User: The target is ribosomal protein uL5 from Aquifex aeolicus: MSATETKYVPRLYKKYKEEVVPILQKKFNYKSPMQIPRLQKIVVNMGVGEAVQDIRQLERAVEDLRAITGQQPVITRARKSEAGFKLRKGMPIGCKVTLRKERMWDFLDKLISVALPRVKDFKGLSPRSFDGRGNYAFGIAEQIVFPEIDYDKVDRIRGMDIIINTTAETDEEAFWLLSLLGLPIRSM
The starting design is a 93-residue minibinder: MDEEDVEEIEELYENVVGENLSEEQKKDLIKQIADVIEDEGFGVEDIAKLMKELKKEYGVSDETHEFILRKLFGNLEGYASEEKLAKAYEEAR

Backbone model:
Amino acid sequence: MSATETKYVPRLYKKYKEEVVPILQKKFNYKSPMQIPRLQKIVVNMGVGEAVQDIRQLERAVEDLRAITGQQPVITRARKSEAGFKLRKGMPIGCKVTLRKERMWDFLDKLISVALPRVKDFKGLSPRSFDGRGNYAFGIAEQIVFPEIDYDKVDRIRGMDIIINTTAETDEEAFWLLSLLGLPIRSM
Amino acid sequence: MDEEDVEEIEELYENVVGENLSEEQKKDLIKQIADVIEDEGFGVEDIAKLMKELKKEYGVSDETHEFILRKLFGNLEGYASEEKLAKAYEEAR
Repeated sequence: MSATETKYVPRLYKKYKEEVVPILQKKFNYKSPMQIPRLQKIVVNMGVGEAVQDIRQLERAVEDLRAITGQQPVITRARKSEAGFKLRKGMPIGCKVTLRKERMWDFLDKLISVALPRVKDFKGLSPRSFDGRGNYAFGIAEQIVFPEIDYDKVDRIRGMDIIINTTAETDEEAFWLLSLLGLPIRSM
Repeated sequence: MDEEDVEEIEELYENVVGENLSEEQKKDLIKQIADVIEDEGFGVEDIAKLMKELKKEYGVSDETHEFILRKLFGNLEGYASEEKLAKAYEEAR
């Protein structure tokens, strides 16, 4: 049975190539295929300030992020001491993953199709969260919106920051790229 | 090599050698290094130099270095010719 499975192509990548690319090319009148915006990577970061006092909190965040994304997170550590923040160089401050290729497309699909619909009182993502270079950032308040998280085993609700990097040169191009893929960004 | 991409490779490497991880967790991180290389189009000769510099910087044992190189270059199968990959591997050792 398993030996007959075809090679997997992410559903959302297929949508990008077949539906989104033609629309973008027509809307922006690109001269070259190289100008058409693409997704580069998605960074998912969990800050775990309490890790300084309780390393098990970091271990839990790593487990959650690995479960949600399907890849091993890196531990993030303070790069230099900050007296005002009581941080010392090398202290663990959180964990993150950088998603590329198939893992990136699968995560985005899950975010759009499963996680965001489960956010309570969700009104759409802010159109103001673009960085001026075609990248988009937002937060998820509770990891439990993701199906990989077993609510009965959660000891602490954790949020995450999600950054979508694109090759778009402008926020307008990035807005259309992400909106056509199905990301529910409110109208500008 | 772009500075931000080199920093990503270095962070992944630091976690492979500096965190208390299982072999499977280390293999996953090394695959992520290969993904950065392929996405950014780094030359395998530049990667060999970087791996050698990182081995020295982090004081990595020959055994651990060999593990990293074998897994990394295994993940790069098809990224360059077998001859180029073999040459880069030997340069990195």
Where does it sit?

Model: Its first two helices cover target residues Q71 to I75, with binder N15, D28 and Q32 hydrogen-bonding to their backbone. Acidic binder side chains pair with the target's R77, K96, R100, K101 and R103. All structures and outcomes here are computed, so experiments could disagree.

User: Would the swaps N15H, V16I, D39S and K84E leave it binding any differently from the parent, our best design so far?

Model: Yes, far more weakly by prediction, so the parent stays. No reliable pose emerges. Losing N15's hydrogen bond to target I75 or D39's salt bridge to target R100 could be responsible; the other two positions have no lasting contact in the parent.

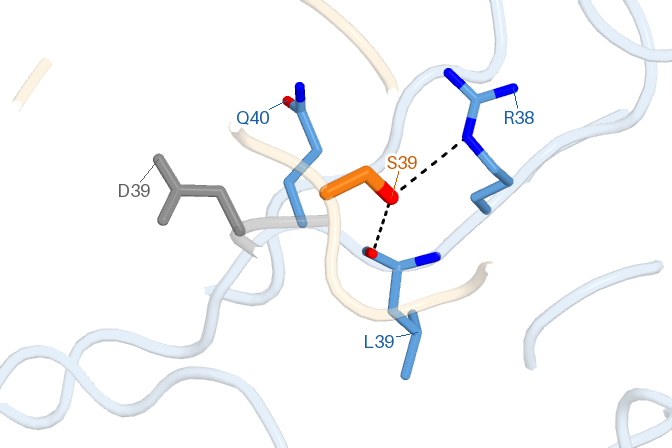
D39S near target R38, L39 and Q40 (blue), with the old binder overlaid on the new pose, the old side chain gray and the new one orange. Only one of the repeated predictions is pictured each time, with dashes for its possible hydrogen bonds; the text counts only contacts that most of the models share.

User: What happens to binding with E19M, K27E, D39S and G41K?

Model: It likely stays put, and we keep the parent. In the binder's loop, M19 still touches target I75 but cannot pair with target R77, while S39 gives up the bridge to target R100. Neither bridge seems essential.

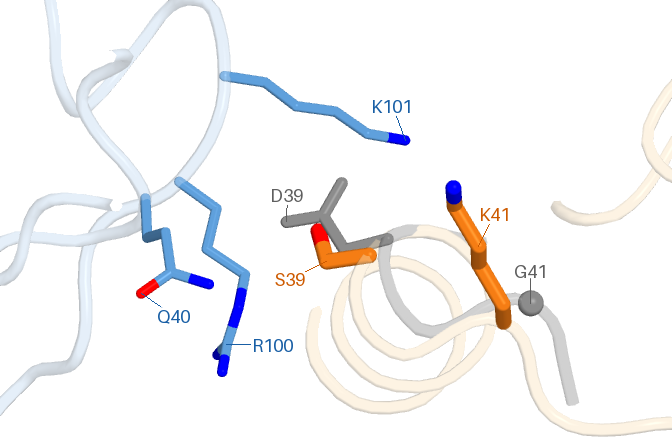
D39S and G41K with target Q40, R100 and K101.

User: Were the binder to carry K31Y and D39S, how would it fare?

Model: Likely better, and this becomes the parent. On helix 2, K31 has no regular partner, whereas Y31 lies against target R103; aromatic rings suit arginine's flat end. S39 only grazes target R100 and K101. The tyrosine is a plausible cause, though it is not tested alone.

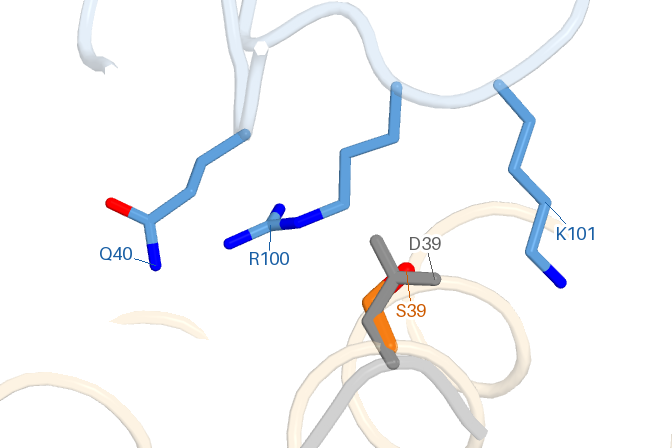
D39S with target Q40, R100 and K101.

User: Do E11L, S39G and E77L cost us anything?

Model: Yes, much predicted binding is lost, along with any dependable pose, so we drop them. Leucine cannot replace E11's salt bridge from helix 1 to target K96, and glycine may loosen helix 2.

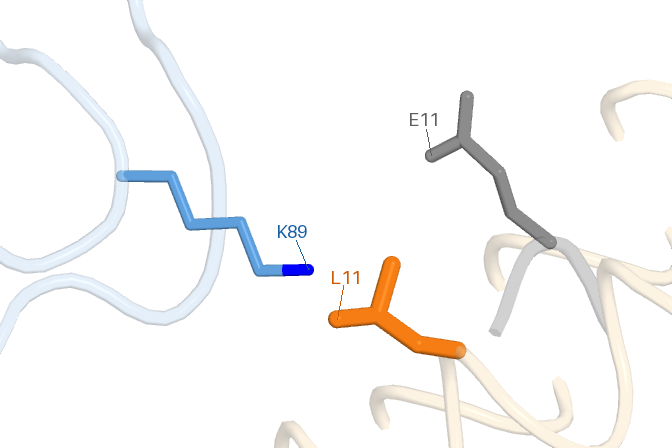
E11L near target K89, with the old binder overlaid on the new pose.

User: If E8S, Q25Y, D28N and V36W were made, would binding suffer?

Model: Yes, it is expected to suffer badly, and the parent stands. The pose becomes uncertain. This step removes the charges pairing E8 with target R100 and D28 with target R103, and adds two bulky rings that might crowd the interface.

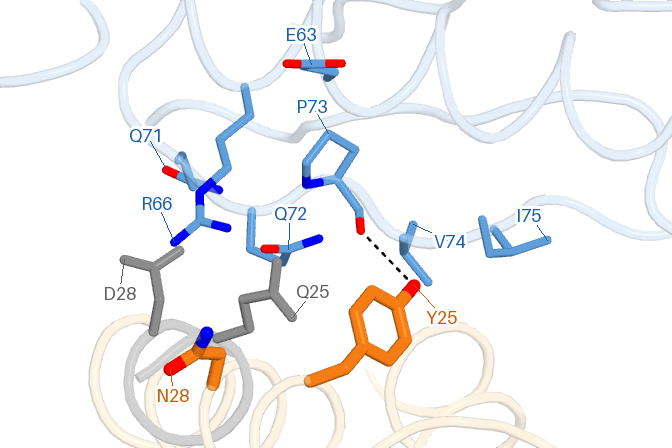
D28N and Q25Y with target residues including R66, Q71 and Q72.

User: How do V16I, E38V and E57L affect the thermodynamic favourability of binding?

Model: It is predicted to go up, and all three carry forward. On helix 3, L57 finds a hydrophobic partner in target L87, where E57 has none. V38 surrenders a salt bridge to target K101, and I16 makes no lasting contact. Their contributions cannot be separated.

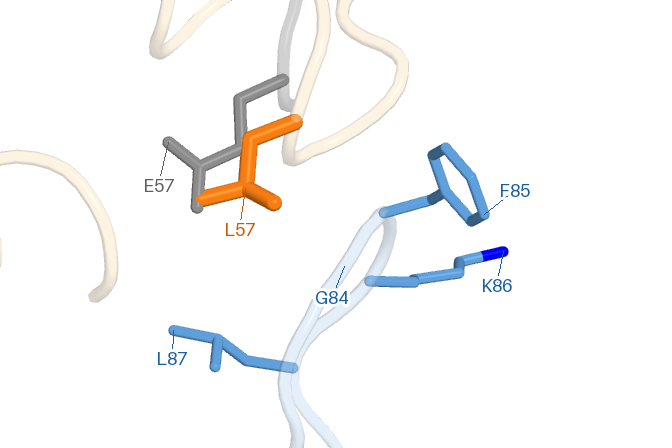
E57L with target G84, F85, K86 and L87.

User: Would N20K and A48G make it bind any differently?

Model: No, essentially no differently in the model, so the parent stays. Neither position, in a loop and helix 3 respectively, engages the target before or after.

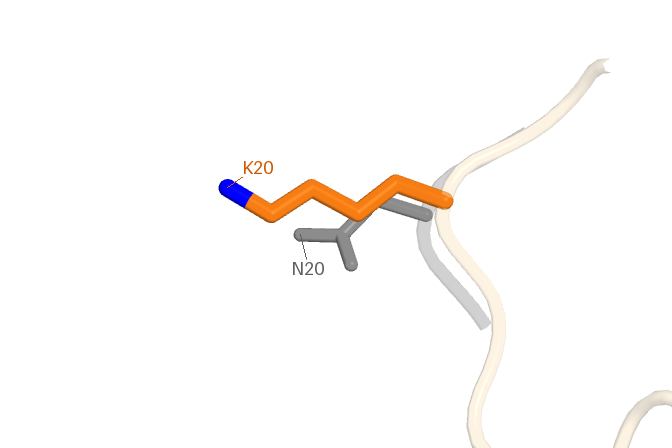
N20K, with no target residue close enough to draw.

User: What happens with E19V, K56E, N75D and K84E?

Model: Binding likely goes up slightly, giving a new parent. V19 keeps contact with target I75 while shedding bridges to target R77 and K89. D75 on helix 4 gains a hydrogen bond to target A3, but between backbones, so its side chain's role is unclear. E56 and E84 have no partners.

The parent now holds every swap from the first step except N15H, making that the main suspect there.

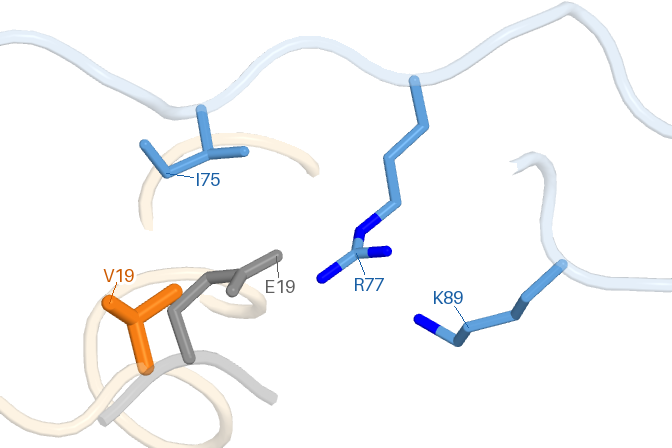
E19V with target I75, R77 and K89.

User: How would a binder carrying V19E, Y31F, S39D and H65Y fare?

Model: Likely worse than the parent, which we keep. E19 and D39 restore bridges to target R77 and R100, F31 retains the ring's contacts with target A3 and R103, and Y65 has no partner. Binder E14 loses its bridge to target R77, but the contacts do not clearly explain the decline.

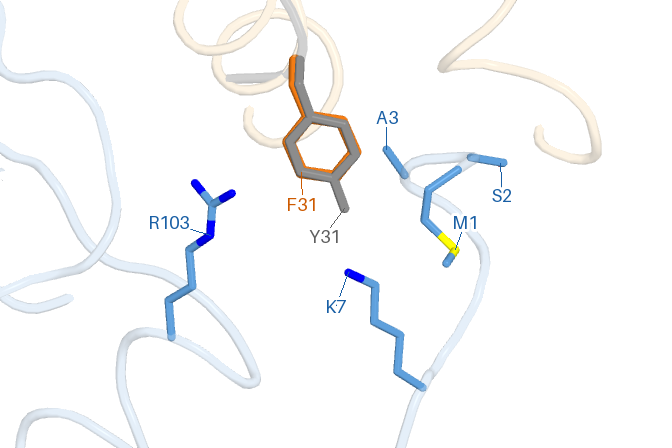
Y31F with target residues including A3 and R103.

User: Do V38E, L57E and D75N cost any binding?

Model: No, predicted binding holds, and the parent is unchanged. Position 38 trades contact with target A3 and T4 for a bridge to target K101, and N75 loses the backbone bond. L57 already lacks a regular partner in this parent. These reversions caution against crediting the earlier gains to those residues.

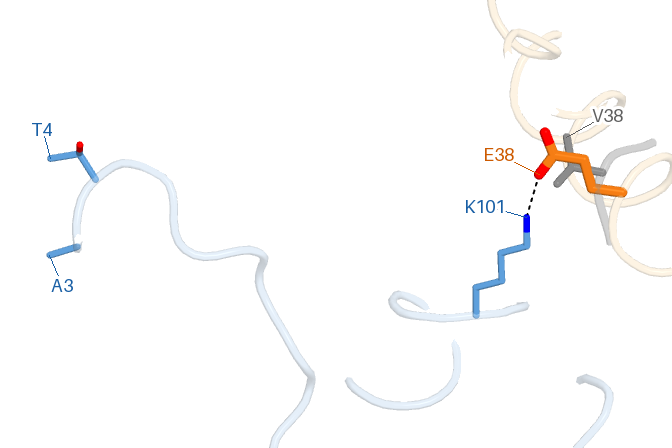
V38E with target A3, T4 and K101.

User: Would binding suffer with V36R and Y58Q?

Model: Yes, it is predicted to, so neither is kept. V36 merely brushes target R100, whereas R36 puts a positive charge against it, probably causing repulsion. Binder D28 and Y31 also lose hold of target R103. Position 58 makes no lasting contact either way.

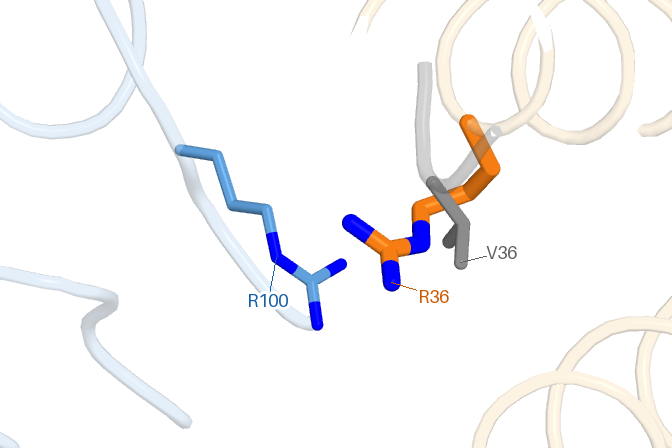
V36R with target R100.

User: How is the favourability of binding affected by D2S and G43P?

Model: It is computed to be about the same, and the parent stays. Neither loop position engages the target. Elsewhere, binder E3 and E7 gain bridges to target K86 as binder E40 loses its bridge to target R100.

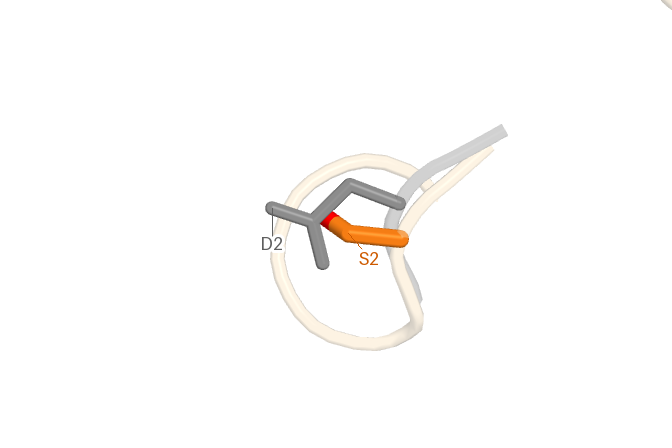
D2S, with no target residue close enough to draw.

User: Would I47L and E82D leave binding any different?

Model: No, essentially no change is predicted, so we retain the parent. These conservative swaps, in helices 3 and 5, lack target partners before and after. Contacts shift elsewhere, including Y31 leaving target R103, so that pairing may be dispensable.

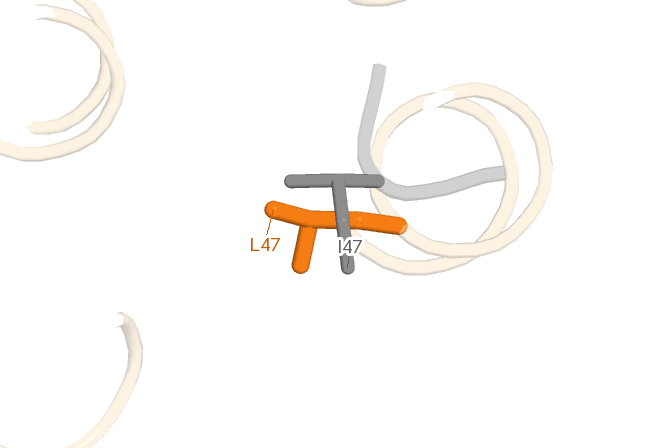
I47L, with no target residue close enough to draw.

User: What happens to binding with E8Y, E11Y, N15V and V38F?

Model: It likely goes down sharply, with no trustworthy pose, and the swaps are discarded. Helix 1 loses the side chains that pair with target R100 and K96 and hydrogen-bond to target I75. Tyrosine offers no charge and valine no polar group to replace them. F38's effect is unknown.

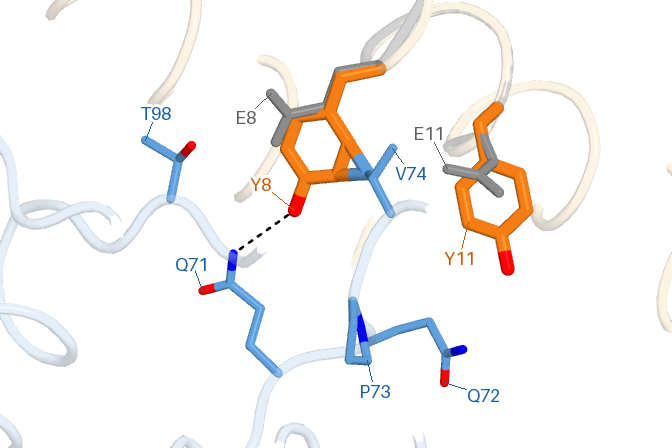
E8Y and E11Y near target Q71 to V74 and T98, with the old binder overlaid on the new pose.

User: Were it to carry S22T, Q25M and Y31K, how would it fare?

Model: Likely far worse, so the parent remains. K31 loses the ring's contacts with target A3 and R103, and nearby binder D35 and V38 lose their partners too. M25 still touches target Q72, as Q25 does, and position 22 stays uninvolved. This mirrors the K31Y step, suggesting that the ring helps seat helix 2.

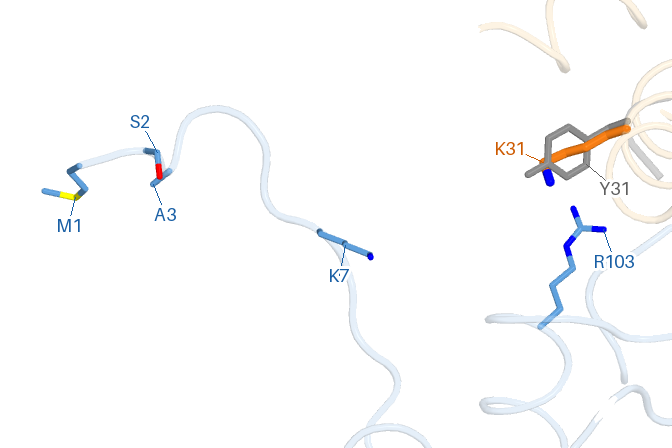
Y31K with target residues including A3 and R103.

User: Do E8V, E11I, N15V and Y79H cost us anything?

Model: Yes, the predicted loss is large and no convincing pose remains, so we drop them. Helix 1 again forfeits its polar links to target R100, K96 and I75, and beta-branched side chains may also weaken the helix. Replacing Y79, which rests on target T4, could contribute.

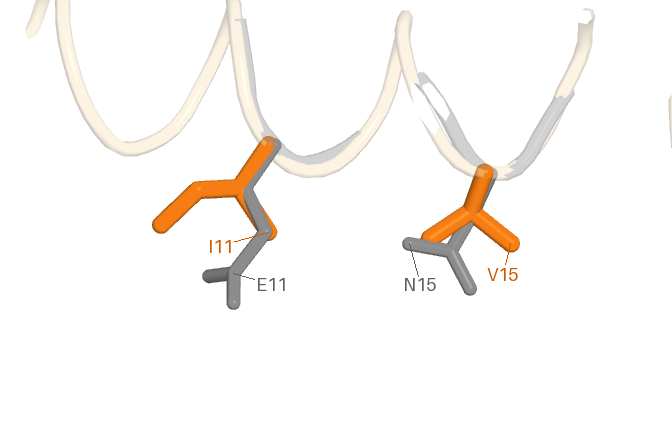
E11I and N15V, with the old binder overlaid on the new pose and no target residue close enough to draw.

User: Which design comes out best?

Model: The one carrying V16I, E19V, K31Y, E38V, D39S, K56E, E57L, N75D and K84E, predicted to bind far better than the start: MDEEDVEEIEELYENIVGVNLSEEQKKDLIYQIADVIVSEGFGVEDIAKLMKELKELYGVSDETHEFILRKLFGDLEGYASEEELAKAYEEAR

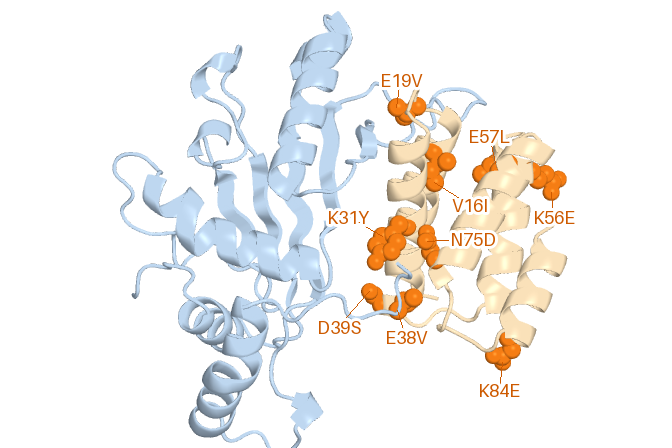
The final complex, with the target pale blue, the binder pale orange and side chains that differ from the start as orange spheres.

User: What does this target want from a binder?

Model: The predictions favor a polar helix 1, with acids at 8 and 11 for target R100 and K96, and asparagine at 15 for the backbone of target I75, alongside binder L12 against target V74. On helix 2, the best design keeps D28 and Q32 bonded to the backbone of target Q72, and D35 paired with target K101. A ring is favored at 31, with tyrosine the best supported, beside target A3 and R103.

Acids appear optional at binder positions 19, 38 and 39, so extra salt bridges need not help. The predictions argue against replacing helix 1's polar contacts with hydrophobic groups, placing a positive charge at 36, or returning to lysine at 31. Because the swaps come in groups, each of these preferences remains an inference.